# Designing an antibody Fv against a DUF2577 domain-containing protein

The target was a DUF2577 domain-containing protein from Bacillales.

Target sequence: MKPNLNQGAGALLQVIREEVQRQLTGGRRKREPRQHVLGTIDAAYANDGSRPSVVIDGDPSPIGPFPYLSHYEPSAGDRVLLAKSGNKYVVTGKIV

Starting Fv, numbered sequentially along each chain: VH: EVQLVESGGGLVQPGGSLRLSCAASGFTFSDYFMSWVRQAPGKGPEWVANINKKGDVIHYVDSVKGRFTISRDNAKNSLYLQMNSLRAEDTAVYYCARVWAGNGLLEYWGQGTLVTVSS VL: DIQMTQSPSSLSASVGDRVTVTCRASEFIFDVLNWYQQKPGKAPKVLIYAADELQSGVPSRFSGSGSGTDFTLTISSLQPEDFATYYCQQGKSFPLTFGQGTKLEIK

Modelled complex:
Amino acid sequence: MKPNLNQGAGALLQVIREEVQRQLTGGRRKREPRQHVLGTIDAAYANDGSRPSVVIDGDPSPIGPFPYLSHYEPSAGDRVLLAKSGNKYVVTGKIV
Amino acid sequence: EVQLVESGGGLVQPGGSLRLSCAASGFTFSDYFMSWVRQAPGKGPEWVANINKKGDVIHYVDSVKGRFTISRDNAKNSLYLQMNSLRAEDTAVYYCARVWAGNGLLEYWGQGTLVTVSS
Amino acid sequence: DIQMTQSPSSLSASVGDRVTVTCRASEFIFDVLNWYQQKPGKAPKVLIYAADELQSGVPSRFSGSGSGTDFTLTISSLQPEDFATYYCQQGKSFPLTFGQGTKLEIK
């Protein structure tokens, strides 16, 4: 399993991770984070197959970047489902 | 099995043009991003250009912008590189590569076609 | 552009040796780092992708590690067929960029 996202990162990355975790659990700090969350591919995404940032529902700021499943081709503004895999989320595809 | 076969290389004078082709088989070509990568004699690889599945999102290395055009024909399972205004520094073996886009991985490479730009 | 610097540029080793090659990125690239092997007259082939994921069909003596800016390829027990040139490549952003290579020679 790969190291967490703050490998070698400073205090700013840790704050971002904690905020992502808080929003993925619906603002609750009790049990497990949600296994599936909804979001929107960042409007500034270049549609070039690179790993996209996502605006998670309930948070105005893009976060990431996130890996995605091989059959999906991310496009700016796509409504997407993220699924939890270990300690990170993967974009599974576009919601239609 | 995945096969990528490049063609169209040759000897050309500076300022000349060549069109490279890559014939793909053994996979659903339209499901993959594709790249051209070149390697000058005695040097490491240099990524040249990338194209998405539909052919409408394209990137180039700066040294070829305005001179080279990447394109694809999904009905013919073919990738192309139109090279204009060729320079001596464009001399290289040119490879067609299938891309795993989320990792920027050049997953499968063809055998390459040699382009020599010389007087 | 993200510059990739490999070390060493060349090394000599014997069959059975443990070999380490390093790669440094000029910017943070998370784990989006790929390793390739190239033998003379042939195209490069993938060894490792996403820093530490072994490509199918690649022997388990190859491994990768690192994240952020510093990455390592390790061959745990060198075999005769491993004498080749090795390249790292960042896949995080365009232009995709390679290190200058590490030539591994028989001692």
């Amino acid at each position: 399993m790969k190291p967490n996202l703050n490998q070698g990162a400073g205090a700013l990355l840790q704050v971002i991770r904690e905020e992502v975790q808080r929003q993925l659990t619906g603002g609750r700090r009790k049990r497990e984070p949600r296994q599936h969350v909804l979001g929107t591919i960042d409007a500034a995404y270049a549609n070039d197959g690179s790993r996209p940032s996502v605006v998670i529902d309930g948070d105005p700021s893009p976060i990431g970047p996130f890996p995605y499943l091989s059959h999906y081709e991310p496009s700016a503004g796509d409504r997407v489902l993220l699924a939890k895999s270990g300690n990170k989320y993967v974009v599974t595809g576009k919601i239609v | 099995e995945v096969q990528l076969v490049e063609s169209g290389g040759g000897l050309v004078q500076p300022g000349g043009s060549l069109r490279l082709s890559c014939a793909a088989s053994g996979f659903t070509f339209s499901d993959y991003f594709m790249s051209w990568v070149r390697q000058a004699p005695g040097k490491g690889p240099e990524w040249v250009a990338n194209i998405n599945k539909k052919g409408d999102v394209i990137h180039y290395v700066d040294s070829v912008k305005g001179r080279f055009t990447i394109s694809r024909d999904n009905a013919k399972n073919s990738l192309y590189l139109q090279m204009n205004s060729l320079r001596a520094e464009d001399t290289a073996v040119y490879y067609c590569a299938r891309v795993w886009a989320g990792n920027g991985l050049l997953e499968y490479w063809g055998q390459g076609t040699l382009v020599t730009v010389s007087s | 552009d993200i510059q990739m610097t490999q070390s060493p540029s060349s090394l000599s080793a014997s069959v059975g040796d443990r070999v380490t090659v390093t790669c440094r990125a000029s910017e943070f690239i998370f784990d989006v780092l790929n390793w390739y092997q190239q033998k003379p007259g042939k195209a490069p082939k993938v060894l490792i992708y996403a820093a530490d994921e072994l490509q199918s069909g690649v022997p388990s003596r190859f491994s990768g590690s690192g994240s952020g800016t510093d990455f390592t390829l390790t061959i745990s027990s060198l075999q005769p067929e491993d004498f080749a040139t090795y390249y790292c490549q960042q896949g995080k952003s365009f232009p995709l960029t390679f290190g200058q290579g590490t030539k591994l020679e028989i001692k």

All structures and binding effects described here were computed, and none was measured.

## The heavy- and light-chain CDR3 loops

Round 1 changed G to L at position 104 in heavy-chain CDR3. Following this mutation, the complex was predicted to be more stable, and the variant became the running best. The glycine had made no consistent contact, whereas the leucine rested against target S50. The Fv shifted, and the backbone of heavy-chain G102 lost its hydrogen bond to target R51. The added packing, where there had been no side chain, probably outweighed that loss.

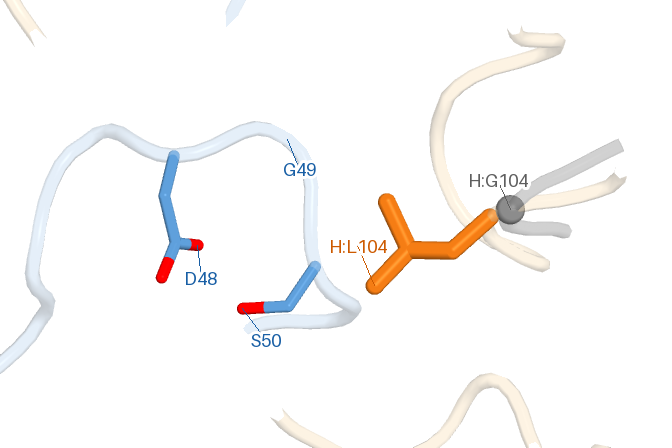
Heavy-chain G to L at position 104, with the old residue in gray, the new one in orange and target D48, G49 and S50 in blue. The close-ups each come from a single predicted structure, whose polar contacts are dashed; only those that persist from model to model count as bonds in the text.

Round 2 changed K to R at position 92 in light-chain CDR3. The modelled interface became neither clearly stronger nor weaker, so the lysine stayed. It had only grazed target S50, while the arginine lay against target P65. The mutation preserved the positive charge, and the new contact apparently added little.

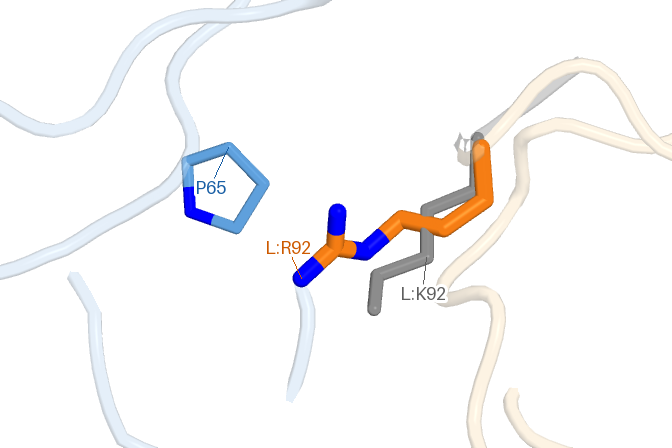
Light-chain K to R at position 92 near target P65, with the old binder overlaid on the new pose.

## The heavy-chain loops and light-chain CDR2

Round 3 combined heavy-chain F to S at position 33, in CDR1, with G to N at position 102, in CDR3. One would have expected this variant to bind far more weakly than the running best, and it was dropped. The phenylalanine had covered target D48 and G49, but the small serine held no lasting contact. The glycine's backbone had hydrogen-bonded to target Y68 and the backbone of target G49. In a shifted pose, the asparagine touched Y68 and bonded to its backbone, but the link to G49 was gone. Either loss could have been responsible.

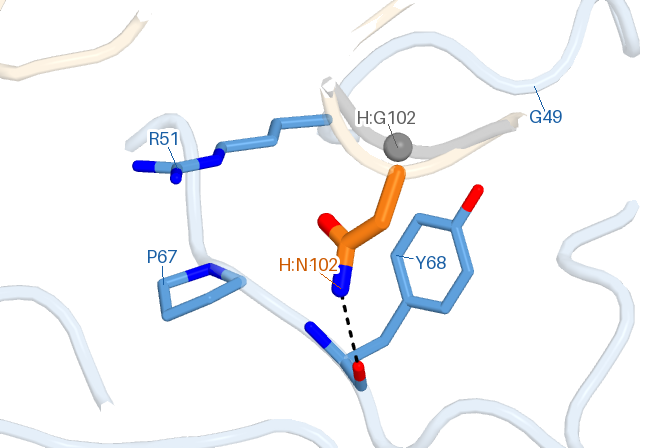
Heavy-chain G to N at position 102 near target G49, R51, P67 and Y68, with the old binder overlaid on the new pose.

Round 4 changed E to D at position 53 in light-chain CDR2. The computed complex was about equally stable, and the running best was retained. Although the pose moved, neither residue engaged the target consistently, which may explain why shortening this acidic side chain mattered so little.

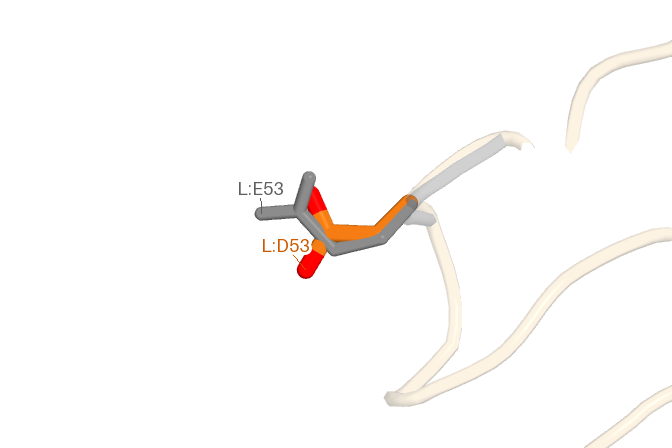
Light-chain E to D at position 53, with the old binder overlaid on the new pose and no target residue near enough to draw.

Round 5 paired heavy-chain K to N at position 53, in CDR2, with A to E at position 101, in CDR3. Under these mutations, the predicted interface became much weaker, and neither was kept. The lysine had formed a salt bridge with target E73, and the alanine had sat against target G49. The variant could not be placed reliably, so its contacts were unknown. Removing a positive charge and adding a negative one plausibly suited the area around the acidic E73 poorly.

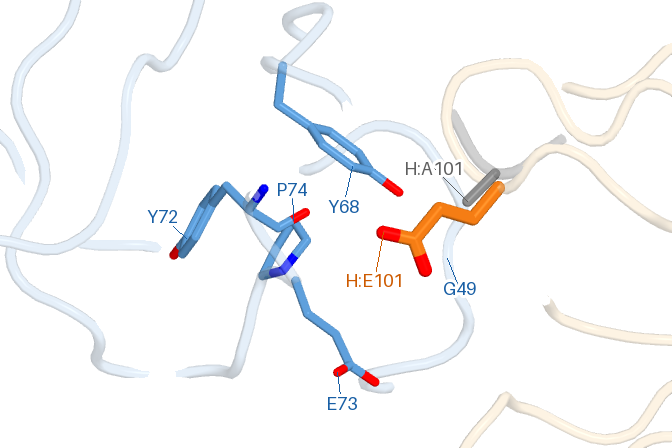
Heavy-chain A to E at position 101, overlaid on the earlier pose near target G49, Y68 and E73.

## Heavy-chain CDR2 and light-chain CDR1

Round 6 changed heavy-chain H to R at position 59 and light-chain D to K at position 31. The variant was expected to bind much more weakly than the running best and was set aside. The histidine had touched and hydrogen-bonded to target D48, and in a shifted pose the arginine formed a salt bridge there. The aspartate had formed salt bridges with target R51 and K88, whereas the lysine found no stable partner. Reversing the charge beside these basic residues was a likely cost, although the arginine's effect was not isolated.

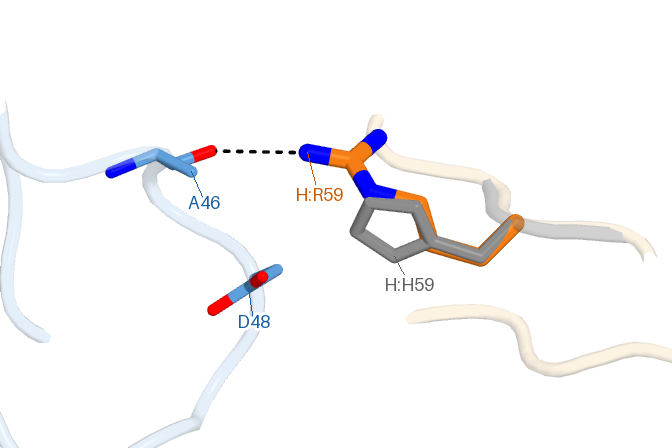
Heavy-chain H to R at position 59 near target A46 and D48, with the old binder overlaid on the new pose.

Round 7 changed heavy-chain V to E at position 57 and light-chain D to S at position 31. The complex was then predicted to be far less stable, and both mutations were discarded. The valine had leaned on target N47 and D48, and the aspartate had paired with target R51 and K88. No trustworthy pose emerged. Glutamate may have repelled D48, while neutral serine could not have supplied a salt bridge.

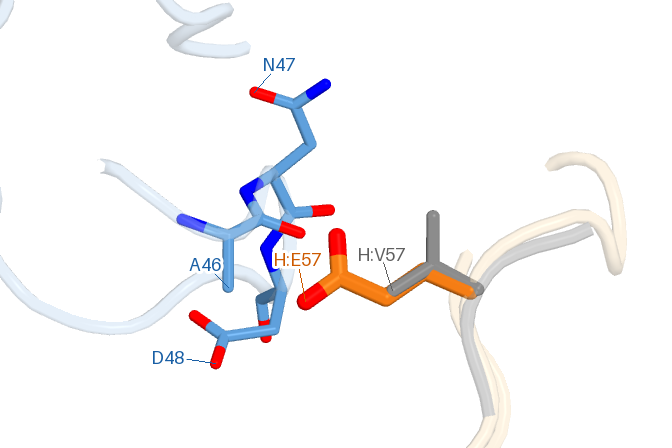
Heavy-chain V to E at position 57, overlaid on the earlier pose near target A46, N47 and D48.

Round 8 changed only light-chain D to I at position 31. The modelled interface became much weaker, and the aspartate was retained. The new pose was uncertain, but this single mutation showed that the position mattered by itself. A branched hydrocarbon presumably left the charges of target R51 and K88 without their partner.

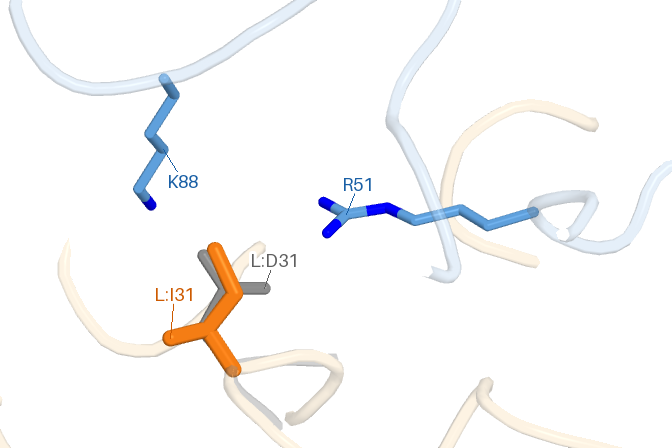
Light-chain D to I at position 31, overlaid on the earlier pose near target R51 and K88.

Round 9 changed heavy-chain V to D at position 57 and light-chain V to D at position 32. One would have expected far weaker binding, so the running best stood. The heavy-chain valine had contacted target N47 and D48, and the light-chain valine target R51. The variant had no dependable pose. An aspartate near R51 might seem attractive, but burying a carboxylate costs hydration, and the other aspartate may have been repelled by D48.

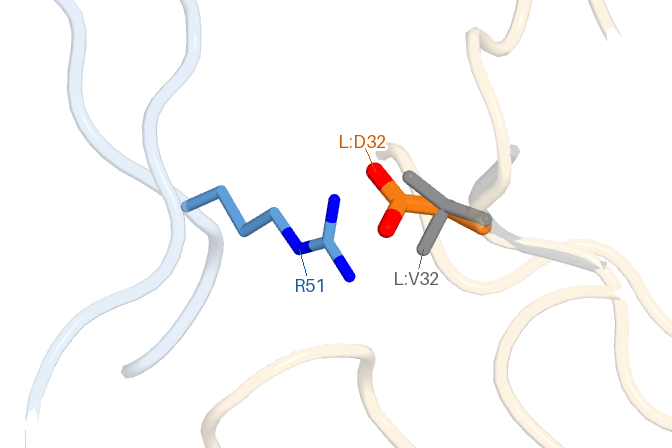
Light-chain V to D at position 32, overlaid on the earlier pose near target R51.

Round 10 changed light-chain D to Q at position 31. Following this mutation, the computed complex was much less stable, and the variant was not kept. Its placement was unresolved. Glutamine can form hydrogen bonds but lacks the charge that had paired with target R51 and K88. Together with the lysine, serine and isoleucine variants, this suggested that the position needed a negative charge and that polarity was not enough.

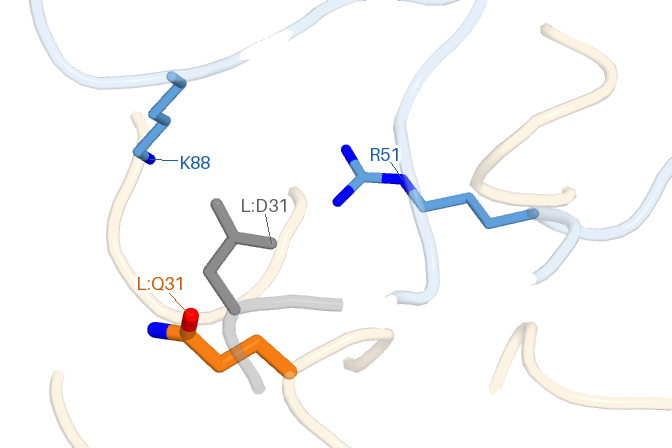
Light-chain D to Q at position 31, with target R51 and K88.

## Heavy-chain CDR3 and CDR2

Round 11 changed heavy-chain G to L at position 102. The predicted interface became far weaker, and the glycine stayed. Its backbone had hydrogen-bonded to target G49 and Y68, while the leucine variant could not be positioned with confidence. Glycine allows close approach and backbone angles that other residues disfavor. A side chain here probably disturbed that fit, a reading consistent with the asparagine variant in round 3.

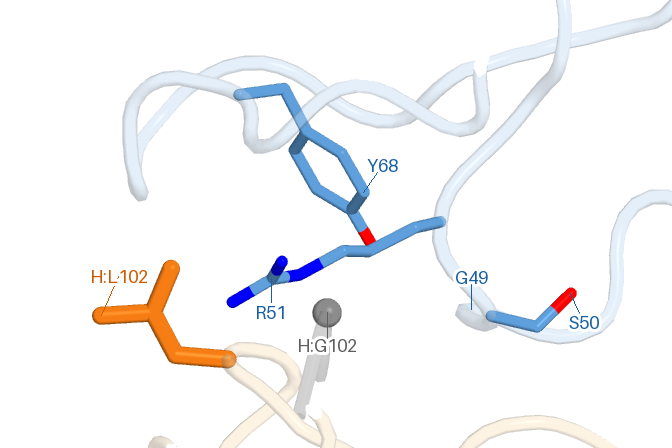
Heavy-chain G to L at position 102, overlaid on the earlier pose near target G49, S50, R51 and Y68.

Round 12 combined heavy-chain K to A at position 53 with N to W at position 103. This variant was expected to bind much more weakly than the running best and was dropped. The lysine had paired with target E73, and the asparagine had hydrogen-bonded to target R51. With no reliable new pose, the cause remained open: alanine removed the charge, while bulky tryptophan may have crowded R51.

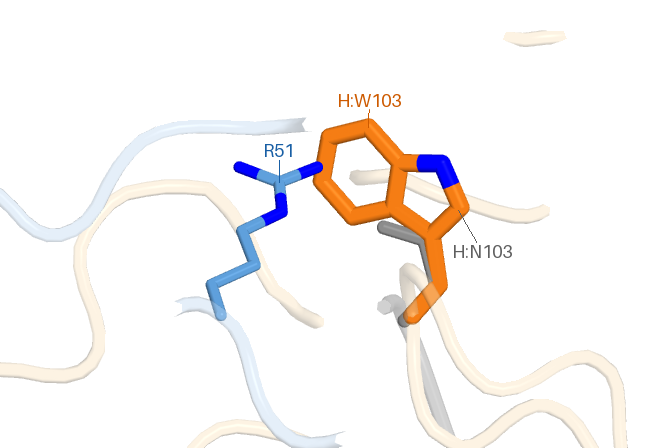
Heavy-chain N to W at position 103, overlaid on the earlier pose near target R51.

Round 13 changed heavy-chain K to G at position 53 alone. The complex was predicted to be far less stable, so the lysine remained. The variant's pose was uncertain, but glycine could offer neither the lysine's side-chain packing nor its salt bridge with target E73, and it may also have loosened the loop. The asparagine and alanine variants pointed the same way, although each had carried a second mutation.

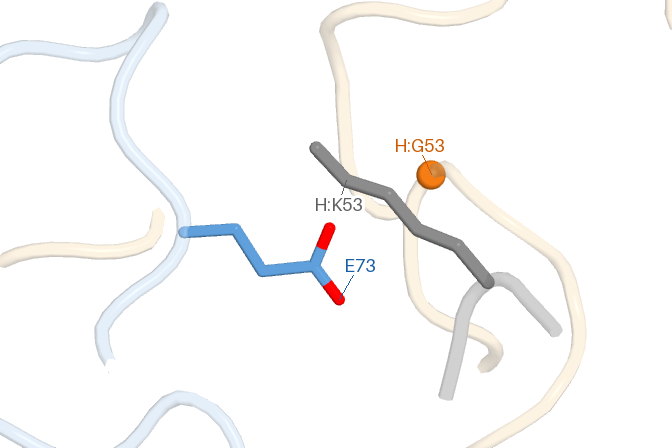
Heavy-chain K to G at position 53, with target E73.

## Light-chain CDR1 and CDR3

Round 14 combined light-chain V to L at position 32 with F to V at position 94. Under these mutations, the modelled interface became stronger, and both entered the running best. Light-chain L32 lay against target R51, as the valine had. Light-chain V94 kept the phenylalanine's contact with target D48 and added a hydrogen bond to it from its own backbone.

The Fv also moved. Heavy-chain F33 and N52 gained contact with target E73, the latter including a hydrogen bond. Heavy-chain K53 lost its packing and salt bridge with E73, and heavy-chain V57 left target D48. The gain may have come from this overall reseating, and neither mutation could be credited alone. The K53 salt bridge was evidently dispensable in this pose.

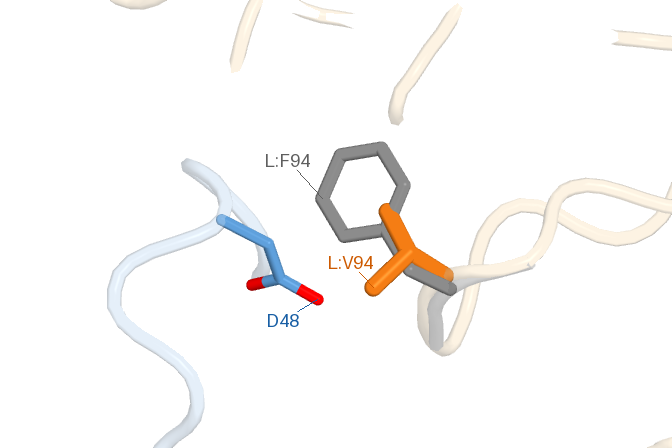
Light-chain F to V at position 94 near target D48, with the old binder overlaid on the new pose.

Round 15 changed light-chain F to Y at position 28. One would have expected this variant to bind about as tightly as the running best, and it was not adopted. The phenylalanine had rested on target L12 and L13, whereas the tyrosine only brushed target N6. That hydrophobic contact therefore seemed to contribute little.

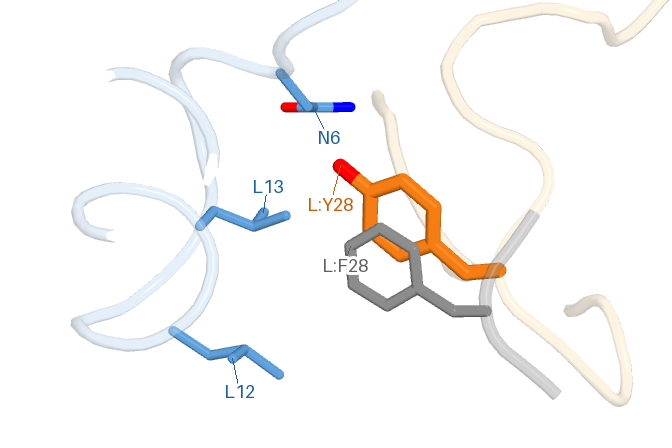
Light-chain F to Y at position 28, with target N6, L12 and L13.

Round 16 combined light-chain K to R at position 92 with S to G at position 93. The computed complex was more stable, and this variant became the running best. Where the lysine had skimmed target S50, the arginine lay against target P65 and hydrogen-bonded to the backbone of target R51. Light-chain position 93 remained marginal, with serine grazing target D48 and glycine grazing D48 and S50.

The same arginine had made little difference in round 2, when it lacked that hydrogen bond. A neighboring glycine may have let the loop position it better, but the round 14 mutations were now present too and could also have helped.

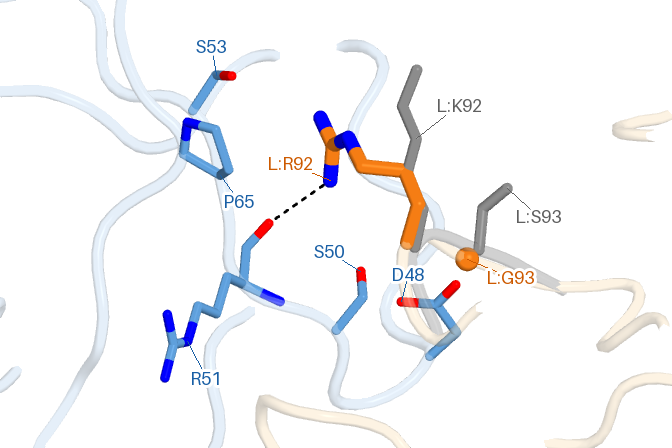
Light-chain K to R at position 92 and S to G at position 93, with target D48, S50, R51, S53 and P65.

## Both chains around target D48 to R51

Round 17 changed heavy-chain A to L at position 101 and light-chain G to H at position 91, each in CDR3. The predicted interface became much weaker, and neither mutation was kept. The alanine had lightly touched target G49 and Y68, and the leucine packed against Y68. The histidine, like the glycine, scarcely reached target S50.

As the pose shifted, light-chain D31 lost its salt bridge with target R51, and heavy-chain K53 and G102 lost hydrogen bonds to the backbones of target S70 and R51, respectively. Extra bulk at one or both sites probably displaced these polar contacts.

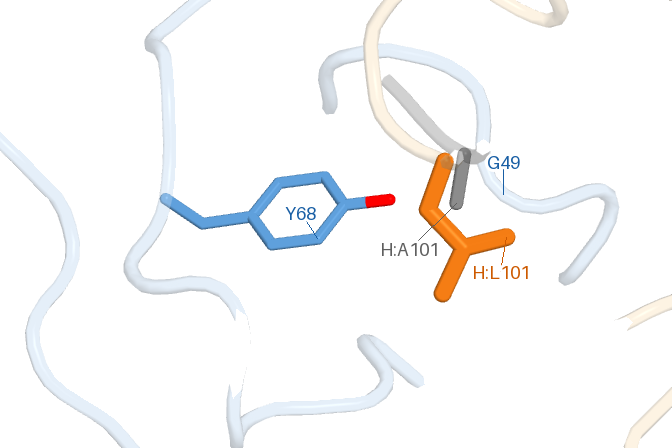
Heavy-chain A to L at position 101 near target G49 and Y68, with the old binder overlaid on the new pose.

Round 18 changed heavy-chain F to Y at position 33 and light-chain V to Y at position 94. The variant was expected to bind far more weakly than the running best and was discarded. Heavy-chain Y33 still touched target G49 and E73 and gained a hydrogen bond to E73, but lost contact with target D48. Light-chain Y94 still touched D48 and bonded to that residue's backbone, replacing the bond from the valine's backbone.

The Fv shifted, breaking hydrogen bonds from heavy-chain H59 and G102 to the backbones of target A46 and R51, respectively, and separating heavy-chain L104 from target G49. The new hydrogen bonds apparently did not repay the wider disruption.

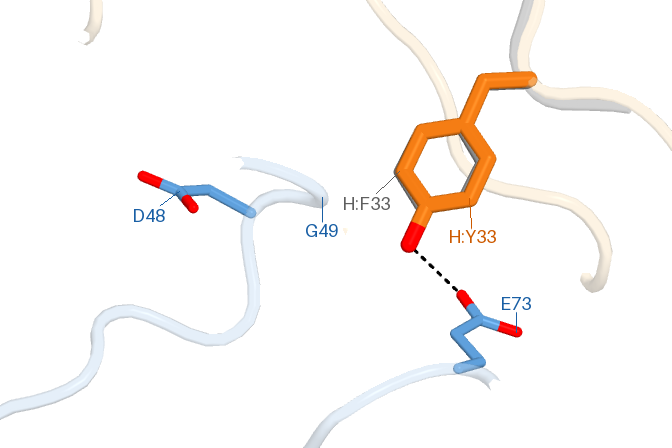
Heavy-chain F to Y at position 33 near target D48, G49 and E73, with the old binder overlaid on the new pose.

## The whole interface

The best design overall came from round 16. It carried heavy-chain L104 and light-chain L32, R92, G93 and V94. Its interface was modelled with confidence, and its predicted binding was far better than that of the starting Fv.

Final sequence: VH: EVQLVESGGGLVQPGGSLRLSCAASGFTFSDYFMSWVRQAPGKGPEWVANINKKGDVIHYVDSVKGRFTISRDNAKNSLYLQMNSLRAEDTAVYYCARVWAGNLLLEYWGQGTLVTVSS VL: DIQMTQSPSSLSASVGDRVTVTCRASEFIFDLLNWYQQKPGKAPKVLIYAADELQSGVPSRFSGSGSGTDFTLTISSLQPEDFATYYCQQGRGVPLTFGQGTKLEIK

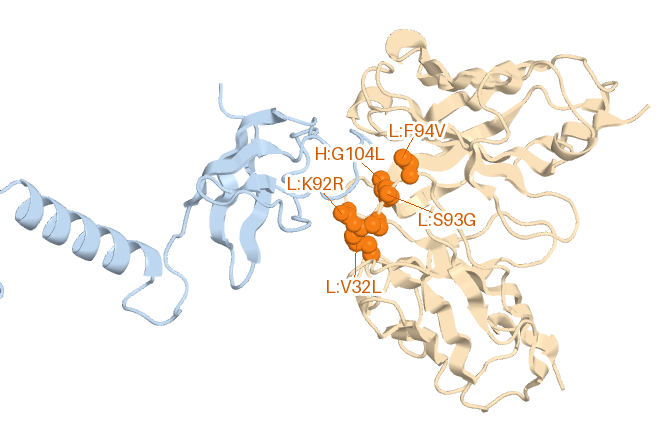
The final complex, with the target in pale blue, the binder in pale orange and the side chains that differ from the start as orange spheres.

The predictions favored a binder fitted closely around the target loop from A46 to R51, with support at target P65, Y68, S70 and E73. The clearest preferences were an acidic light-chain D31 facing target R51, a heavy-chain G102 free of any side chain for close backbone hydrogen bonding, and a lysine at heavy-chain position 53, which ended up bonded to the backbone of target S70.

Around these, the predictions favored aliphatic packing from heavy-chain L104 and from light-chain L32 and V94 as a pair, along with light-chain R92 beside a flexible G93. The best design also retained aromatic packing from heavy-chain F33 and light-chain F30, and hydrogen bonds from the polar heavy-chain N52, H59 and N103.

The predictions argued against neutralizing or reversing light-chain D31, enlarging heavy-chain G102 or shortening heavy-chain K53. On the weaker evidence of paired mutations, they also disfavored acids at heavy-chain positions 57 and 101 or light-chain position 32, and added bulk at heavy-chain positions 101 and 103 or light-chain positions 91 and 94.